The target was a fungal BolA-like protein.

Target sequence: MSLNYLHSTESIIRQKLTKALSPSILEIYNDSYLHKYHAPMKNNTNLESHFRIIIVSDAFKGHGQVARHKIVYNLLKEELENGIHALQLYTKTCEEA

Starting binder: SRKVREFEELLKMMSAGHPKEQAEFLKRIENAKSDEEKLDVQRDVYFYYGGSEEVFEEILAMD

A model of the two together, with the target as the first chain:
């Protein structure tokens, strides 16, 4: 049984990022409604396609922004493969926040 | 260049759920005549997939 049928993409993202990164701050925003006009002729009904995520975690220590983004994209590979069109990330360490 | 390679890696990760779009933009990048043209295509694709300005600027500073 997959819990993914019972949970939003946002909740799955929150679970994965919390488990992997132990963030002191994790804010997840569903921005899909702002991009409705990008695909009006395609009948896009995916309400979980665009996310903006703010992550403060010391797991990012020693990593530049490119490396930090790769870490998050790898953690969320399945979600990117299955519906997320755009994942806007803001990553900081606790000291940088 | 390093810039072109870094963008290509990121764009492949960001576009993992869109194989037809990925194949199309990779072809446009390959067909571009200069690194400047490649970076122009990559910039448009990167922000289309929700890339951040901070990462974009970091990549541009690599060379």
């Amino acid at each position: 049984m997959s819990l993914n049928y019972l949970h939003s993409t946002e909740s799955i993202i929150r679970q994965k990022l919390t488990k992997a990164l132990s963030p002191s701050i994790l804010e997840i925003y569903n921005d899909s409604y702002l991009h409705k006009y990008h695909a009006p002729m395609k009948n896009n009904t995916n309400l979980e396609s665009h996310f903006r995520i703010i992550i403060v975690s010391d797991a990012f220590k020693g990593h530049g922004q490119v490396a930090r983004h790769k870490i998050v994209y790898n953690l969320l590979k399945e979600e990117l493969e299955n519906g997320i069109h755009a994942l806007q990330l803001y990553t900081k360490t606790c000291e940088e926040a | 260049s390093r810039k072109v390679r870094e963008f290509e890696e990121l764009l492949k990760m960001m576009s993992a759920g869109h194989p037809k779009e990925q194949a199309e933009f990779l072809k446009r990048i390959e067909n571009a005549k200069s690194d400047e043209e490649k970076l122009d295509v990559q910039r448009d694709v990167y922000f289309y997939y929700g890339g951040s300005e901070e990462v974009f600027e970091e990549i541009l500073a690599m060379d």

All structures and binding outcomes here were predicted by computation, and none was measured.

## Step 1: Position 15

Mutating S to T at binder position 15 placed predicted binding level with the starting design, which remained the parent, the design to beat. Neither side chain kept contact with the target from this loop. Elsewhere, binder Y48 lost its packing against target H85, and binder Y49 its backbone hydrogen bond to target L87, at no evident cost.

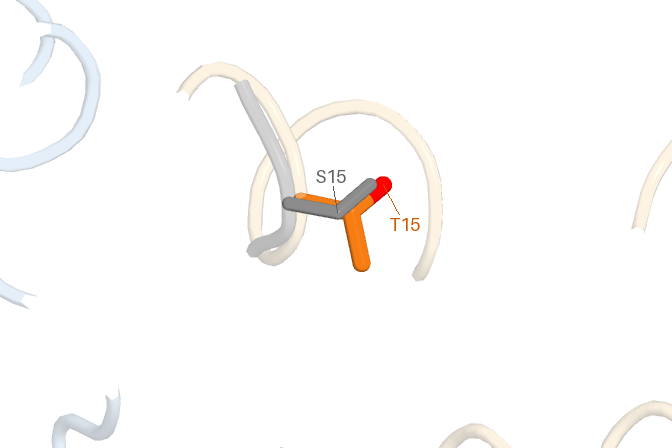
S to T at position 15, with the old side chain gray and the new one orange; target residues, otherwise blue, are too distant to appear. Each close-up shows one of several predicted models, with close polar atoms joined by dashes; the text follows the consensus of the predictions, so the two can differ.

## Step 2: Position 54

Think of E to Y at position 54 as a neutral mutation for predicted binding. In helix 4, the glutamate rested against target Q65. The tyrosine kept that contact, reached target Y90 and hydrogen-bonded to the backbone of target L89 and T91. The extra contacts brought no clear benefit, and the parent stayed.

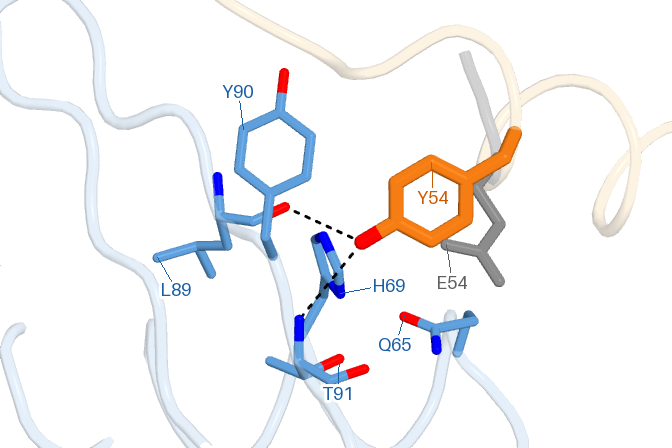
E to Y at position 54, with target Q65, H69, L89, Y90 and T91.

## Step 3: Positions 14, 18 and 49

Status of M to F at position 14, H to S at position 18 and Y to M at position 49: predicted affinity diminished versus the parent. The phenylalanine in helix 1 reached beyond target Y73 to L80 and L87. However, binder S18 only grazed target H85, where the histidine had packed and hydrogen-bonded, and binder positions 48 and 49 stopped packing there too. Binder G17 also lost its backbone bond to target L80. Uncovering H85 may have outweighed the new packing, though no single mutation could be blamed.

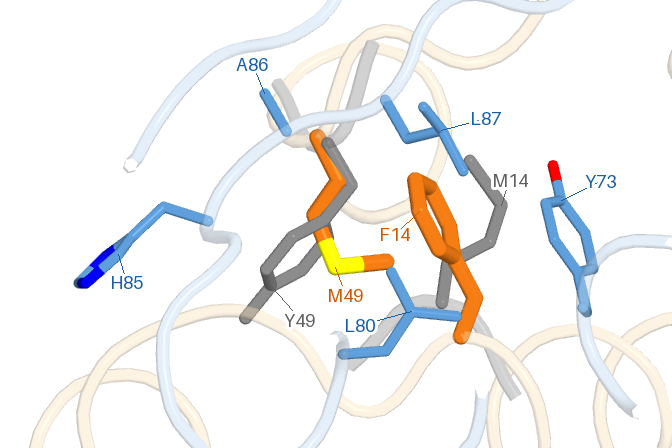
M to F at position 14 and Y to M at position 49, with target Y73, L80, H85, A86 and L87.

## Step 4: Position 49

The variant with Y to L at position 49 was predicted to bind about as well as the parent, which was kept. The helix 3 tyrosine had lain against target H85 and shared a backbone hydrogen bond with target L87, whereas leucine only brushed that stretch. A new hydrogen bond from binder H18 to the backbone of target I84 may have compensated.

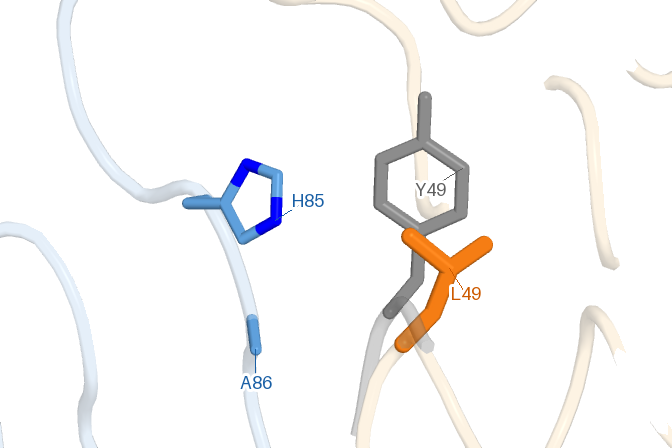
Y to L at position 49, with target H85 and A86.

## Step 5: Positions 16, 53 and 56

With A to P at position 16, E to V at position 53 and F to W at position 56, the binder was predicted to grip the target more tightly, and it became the parent. The loop alanine had hardly reached target L80 and E81, while proline settled against both and may have stiffened the loop. Positions 53 and 56 in helix 4 had no lasting target contact before or after, though nearby binder V55 gained packing on target V66. The credit belonged to the three mutations as a set.

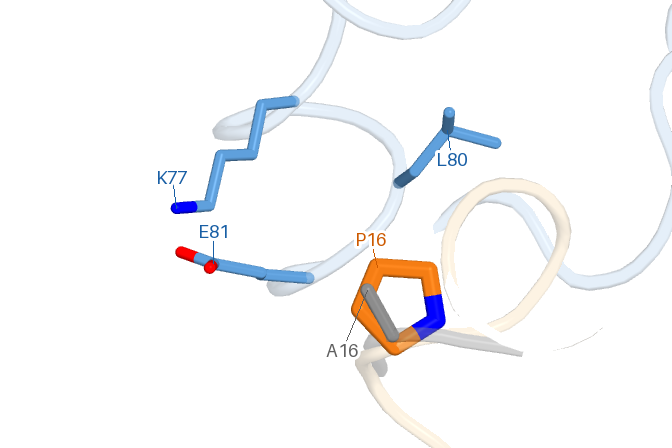
A to P at position 16, with target K77, L80 and E81.

## Step 6: Position 55

The model suggested that V to A at position 55 left affinity lower than before. This helix 4 valine touched target Q65, V66 and H69, and alanine kept only Q65 and H69. The branched side chain probably supplied the reach needed for nonpolar contact with V66.

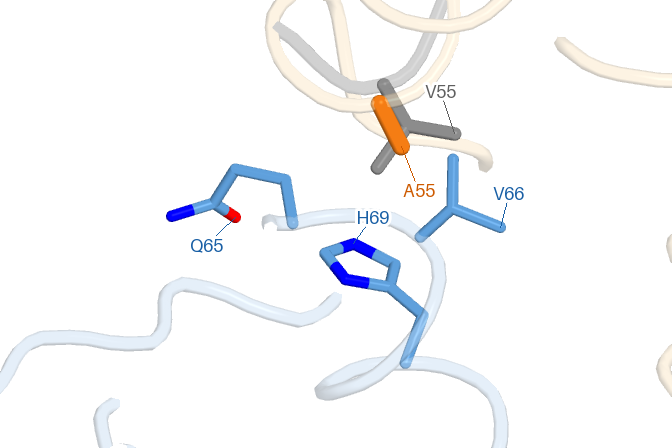
V to A at position 55, with target Q65, V66 and H69.

## Step 7: Position 21

Modelling E to L at position 21 placed it below the parent. In that parent, the helix 2 glutamate hydrogen-bonded to target H85. A leucine side chain cannot form such a bond, and it found no stable contact instead, which plausibly explained the drop.

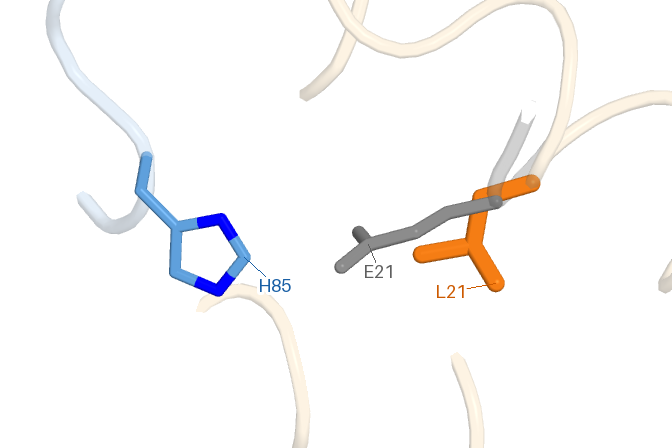
E to L at position 21, with target H85.

## Step 8: Position 10

Think of L to E at position 10 as a large downgrade to predicted binding. The helix 1 leucine had nestled against target K70 and Y73. The variant could not be placed reliably on the target, so its contacts were unknown. Despite the lysine's positive charge, this spot probably needed a nonpolar partner for the lysine's hydrocarbon stem and the tyrosine ring.

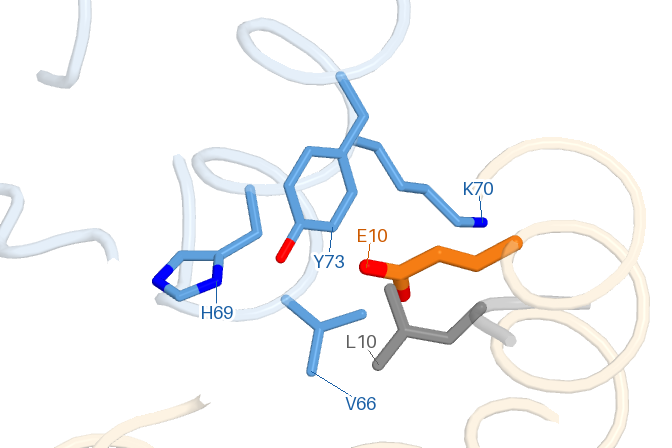
L to E at position 10, with target V66, H69, K70 and Y73.

## Step 9: Position 21

Status of E to S at position 21: computed affinity fell relative to the parent. Serine can hydrogen-bond, but it held no contact with target H85 and was probably too short. Taken with the leucine result, this suggested that glutamate offered both polarity and reach.

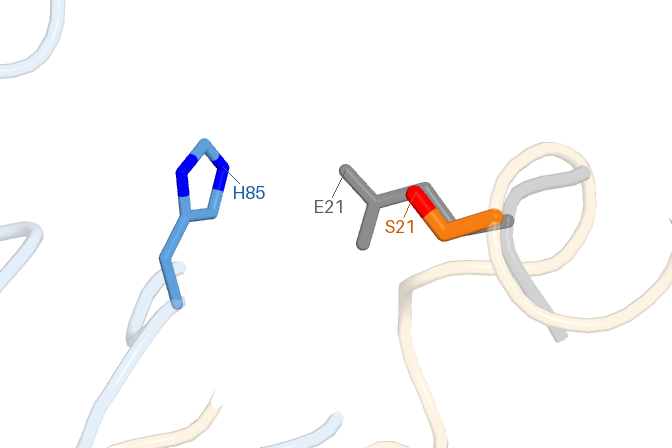
E to S at position 21, with target H85.

## Step 10: Position 6

The variant with E to F at position 6 was expected to bind worse. A salt bridge from helix 1 to target K70 gave way to glancing contact with target V66 and K70. Helix 4 suffered too: binder V55 lost target V66, and binder E58 lost its packing on target G64 and its bond to the V66 backbone. An aromatic ring was apparently no substitute for the charge pair.

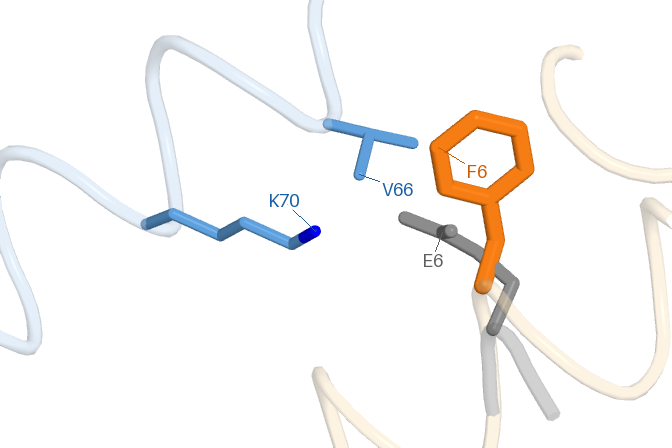
E to F at position 6, with target V66 and K70.

## Step 11: Positions 10, 14 and 58

The form carrying L to A at position 10, M to E at position 14 and E to K at position 58 had a far weaker predicted grip, and no dependable binding arrangement emerged. In the parent, binder L10 and M14 both lay against target Y73, while binder E58 hydrogen-bonded to the backbone of target Q65 and V66. Lost nonpolar packing and the charge reversal could each have contributed.

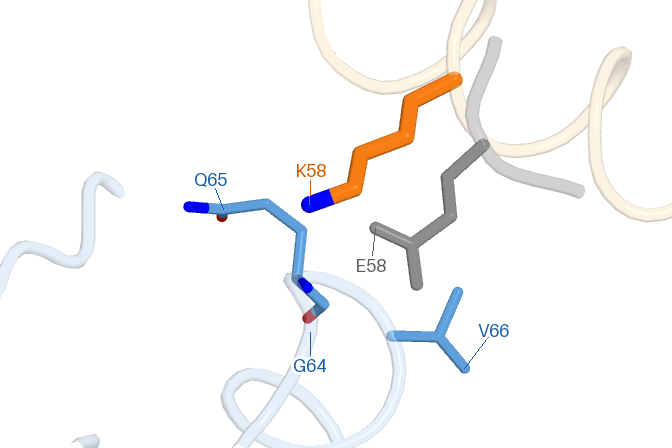
E to K at position 58, with the variant overlaid on the parent's pose beside target G64, Q65 and V66.

## Step 12: Position 49

The model suggested that Y to H at position 49 lowered affinity. Histidine kept the backbone bond to target L87, but traded packing on target H85 for a hydrogen bond to that residue's backbone. Since leucine had given up most of that packing harmlessly in an earlier parent, histidine's polarity or the changed background may have mattered more than the packing alone.

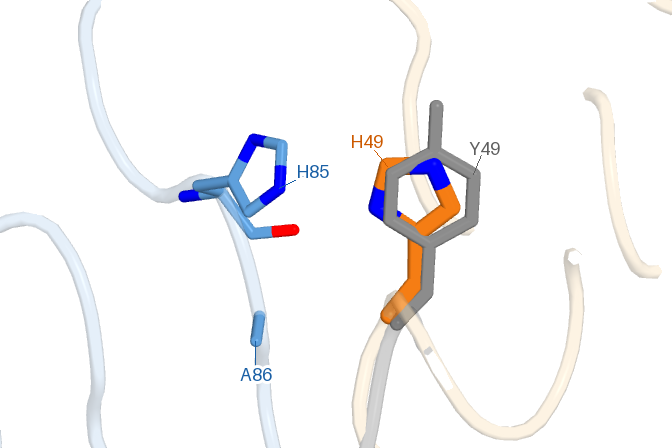
Y to H at position 49, with target H85 and A86.

## Step 13: Position 15

Modelling S to T at position 15 on the current parent placed it above that design, and it was carried forward. Neither loop residue held on to the target, so contacts did not explain the gain. The same mutation had been neutral in step 1, suggesting a dependence on the step 5 mutations, perhaps the adjacent proline.

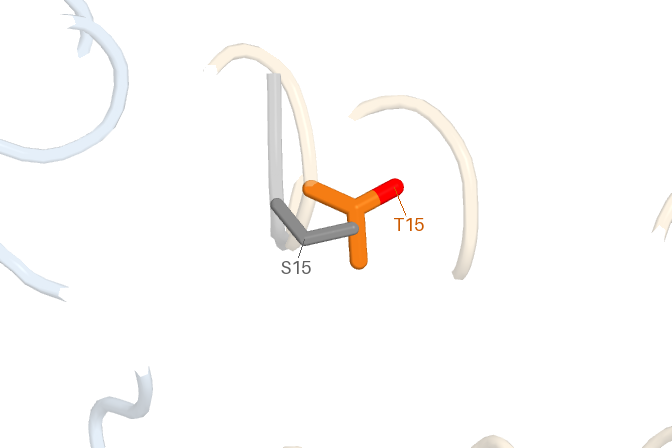
S to T at position 15, with no target residue near enough to draw.

## Step 14: Positions 9, 10 and 58

Think of E to D at position 9, L to D at position 10 and E to R at position 58 as a severe downgrade to predicted binding. No trustworthy complex was obtained. Binder E9 had formed a salt bridge with target K70, L10 had packed beside it, and E58 had bonded to the target backbone. The result echoed step 8, where an acid at position 10 was very damaging alone, but these three mutations were not separated.

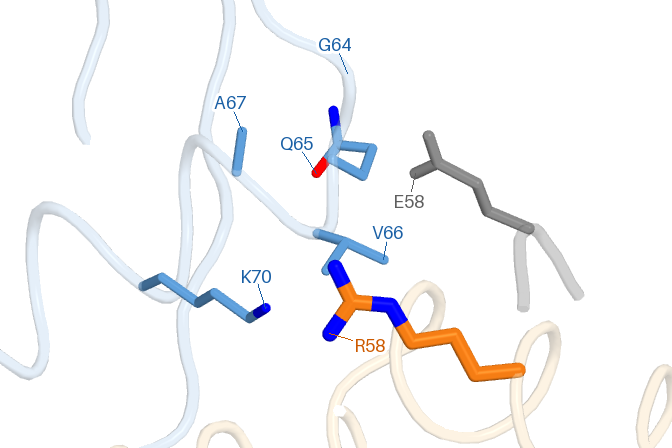
E to R at position 58, with the variant overlaid on the parent's pose beside target G64, Q65, V66, A67 and K70.

## Step 15: Position 7

Status of F to M at position 7: predicted affinity improved, and the variant became the parent. This helix 1 position had no persistent target contact with either side chain. Flexible methionine might have altered the binder's own packing, but the contacts offered no explanation.

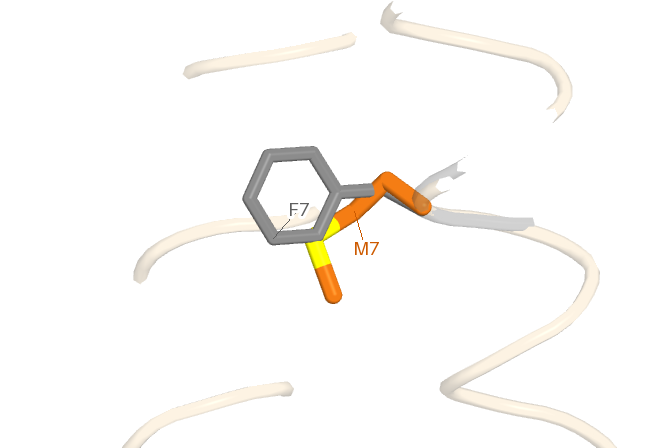
F to M at position 7, with no target residue near enough to draw.

## Step 16: Positions 13, 16 and 49

The variant with M to T at position 13, P to R at position 16 and Y to I at position 49 was predicted to bind far worse. Threonine kept target Y73 but lost K70, arginine exchanged packing on target L80 and E81 for a hydrogen bond to N74, and isoleucine only skimmed target H85, A86 and L87. Binder E6 and L10 also let go of target K70, and binder E58 stopped packing on target V66. The loosening was widespread and could not be pinned on one mutation.

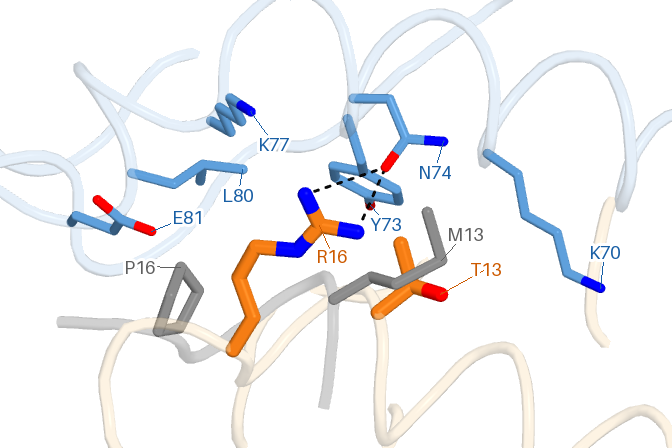
P to R at position 16 and M to T at position 13, with target K70, Y73, N74, K77, L80 and E81.

## Step 17: Position 13

With M to Y at position 13, the binder gripped less tightly in the prediction. Tyrosine lay against target K70 and Y73 as methionine had, but binder L10 lost its contact with K70 and binder H18 its hydrogen bond to target H85. The rigid ring in helix 1 may have nudged other side chains out of place.

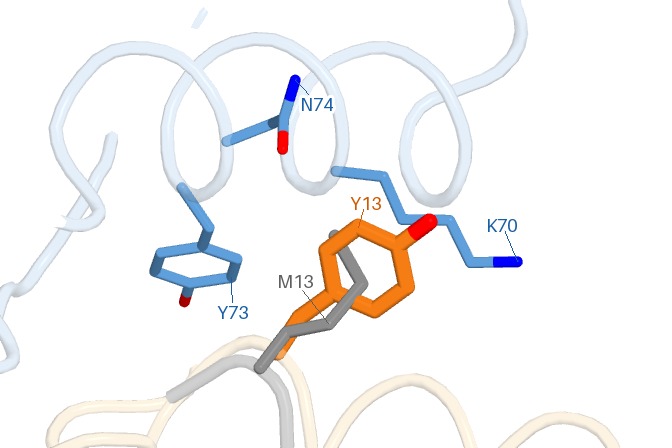
M to Y at position 13, with target K70, Y73 and N74.

## Step 18: Position 54

The model suggested that E to L at position 54 left affinity where it was, so the parent stayed. Leucine leaned on target Q65 just as glutamate had. With tyrosine also neutral earlier, the charge here seemed unimportant.

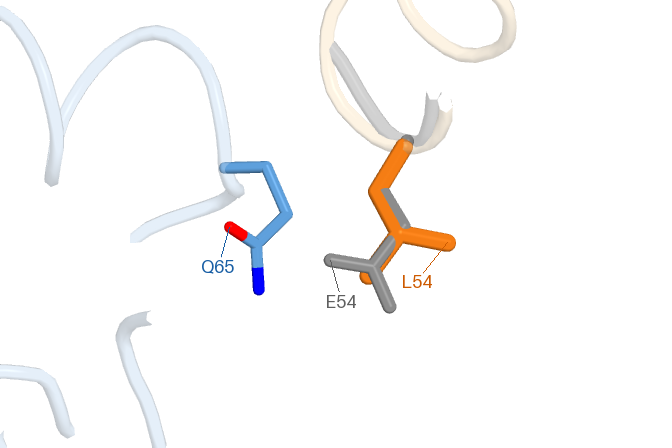
E to L at position 54, with target Q65.

## Step 19: Position 52

Modelling S to N at position 52 placed it level with the parent, and it was not adopted. The loop serine had scarcely met target H69 and L89. The longer asparagine packed against H69 and hydrogen-bonded to the L89 backbone, while the backbone of binder G51 gained a bond to target Q88. Such bonds may only have repaid the cost of displacing water.

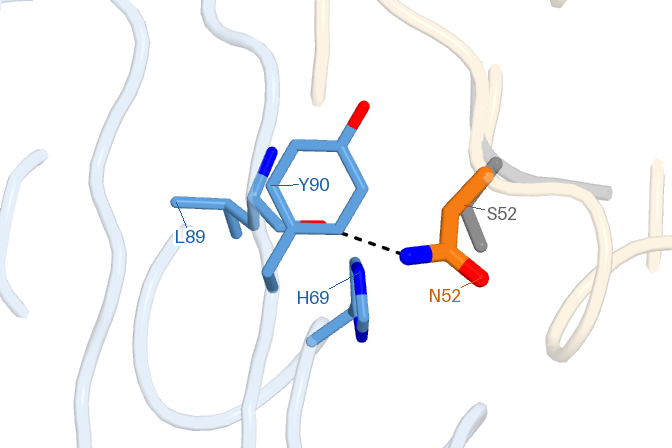
S to N at position 52, with target H69, L89 and Y90.

## What the predictions favored

The best design came from step 15 and was predicted to bind far better than the start. It carried F to M at position 7, S to T at position 15, A to P at position 16, E to V at position 53 and F to W at position 56.

Final binder: SRKVREMEELLKMMTPGHPKEQAEFLKRIENAKSDEEKLDVQRDVYFYYGGSVEVWEEILAMD

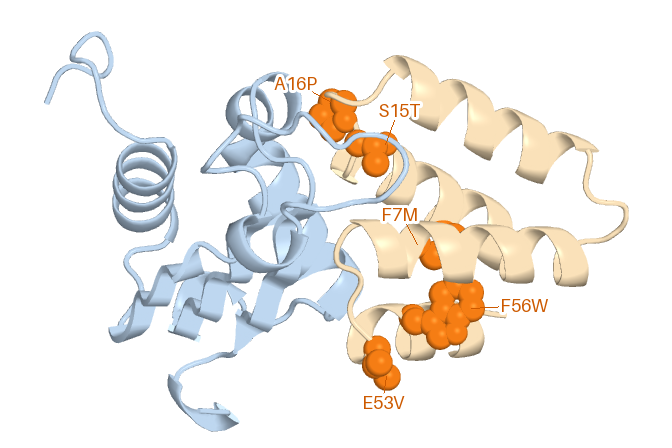
The final complex, with the target pale blue, the binder pale orange and side chains that differ from the start as orange spheres.

Against target K70 and Y73, the predictions favored a nonpolar helix face made of binder L10, M13 and M14, with acidic E6 and E9 pairing with the lysine's charge. Around target Q65 and V66, they favored branched nonpolar side chains at binder positions 55 and 59 and glutamate at 58. That glutamate met the backbone at the start of a target helix, where negative charge is generally welcome, although it was never mutated alone.

Binder P16 and G17 met target L80, while binder H18 and Y49 packed against target H85. Glutamate was preferred at binder position 21, though its bond to H85 was not among the final contacts. Positions 52 and 54 tolerated change without rewarding extra contacts, whereas M7 and T15 helped predicted binding without any steady contact.

The predictions argued most strongly against an acid at binder position 10. They also disfavored aromatic replacements at 6 or 13, a smaller side chain at 55, leucine or serine at 21, histidine at 49, and combinations that put a positive charge at 16 or 58.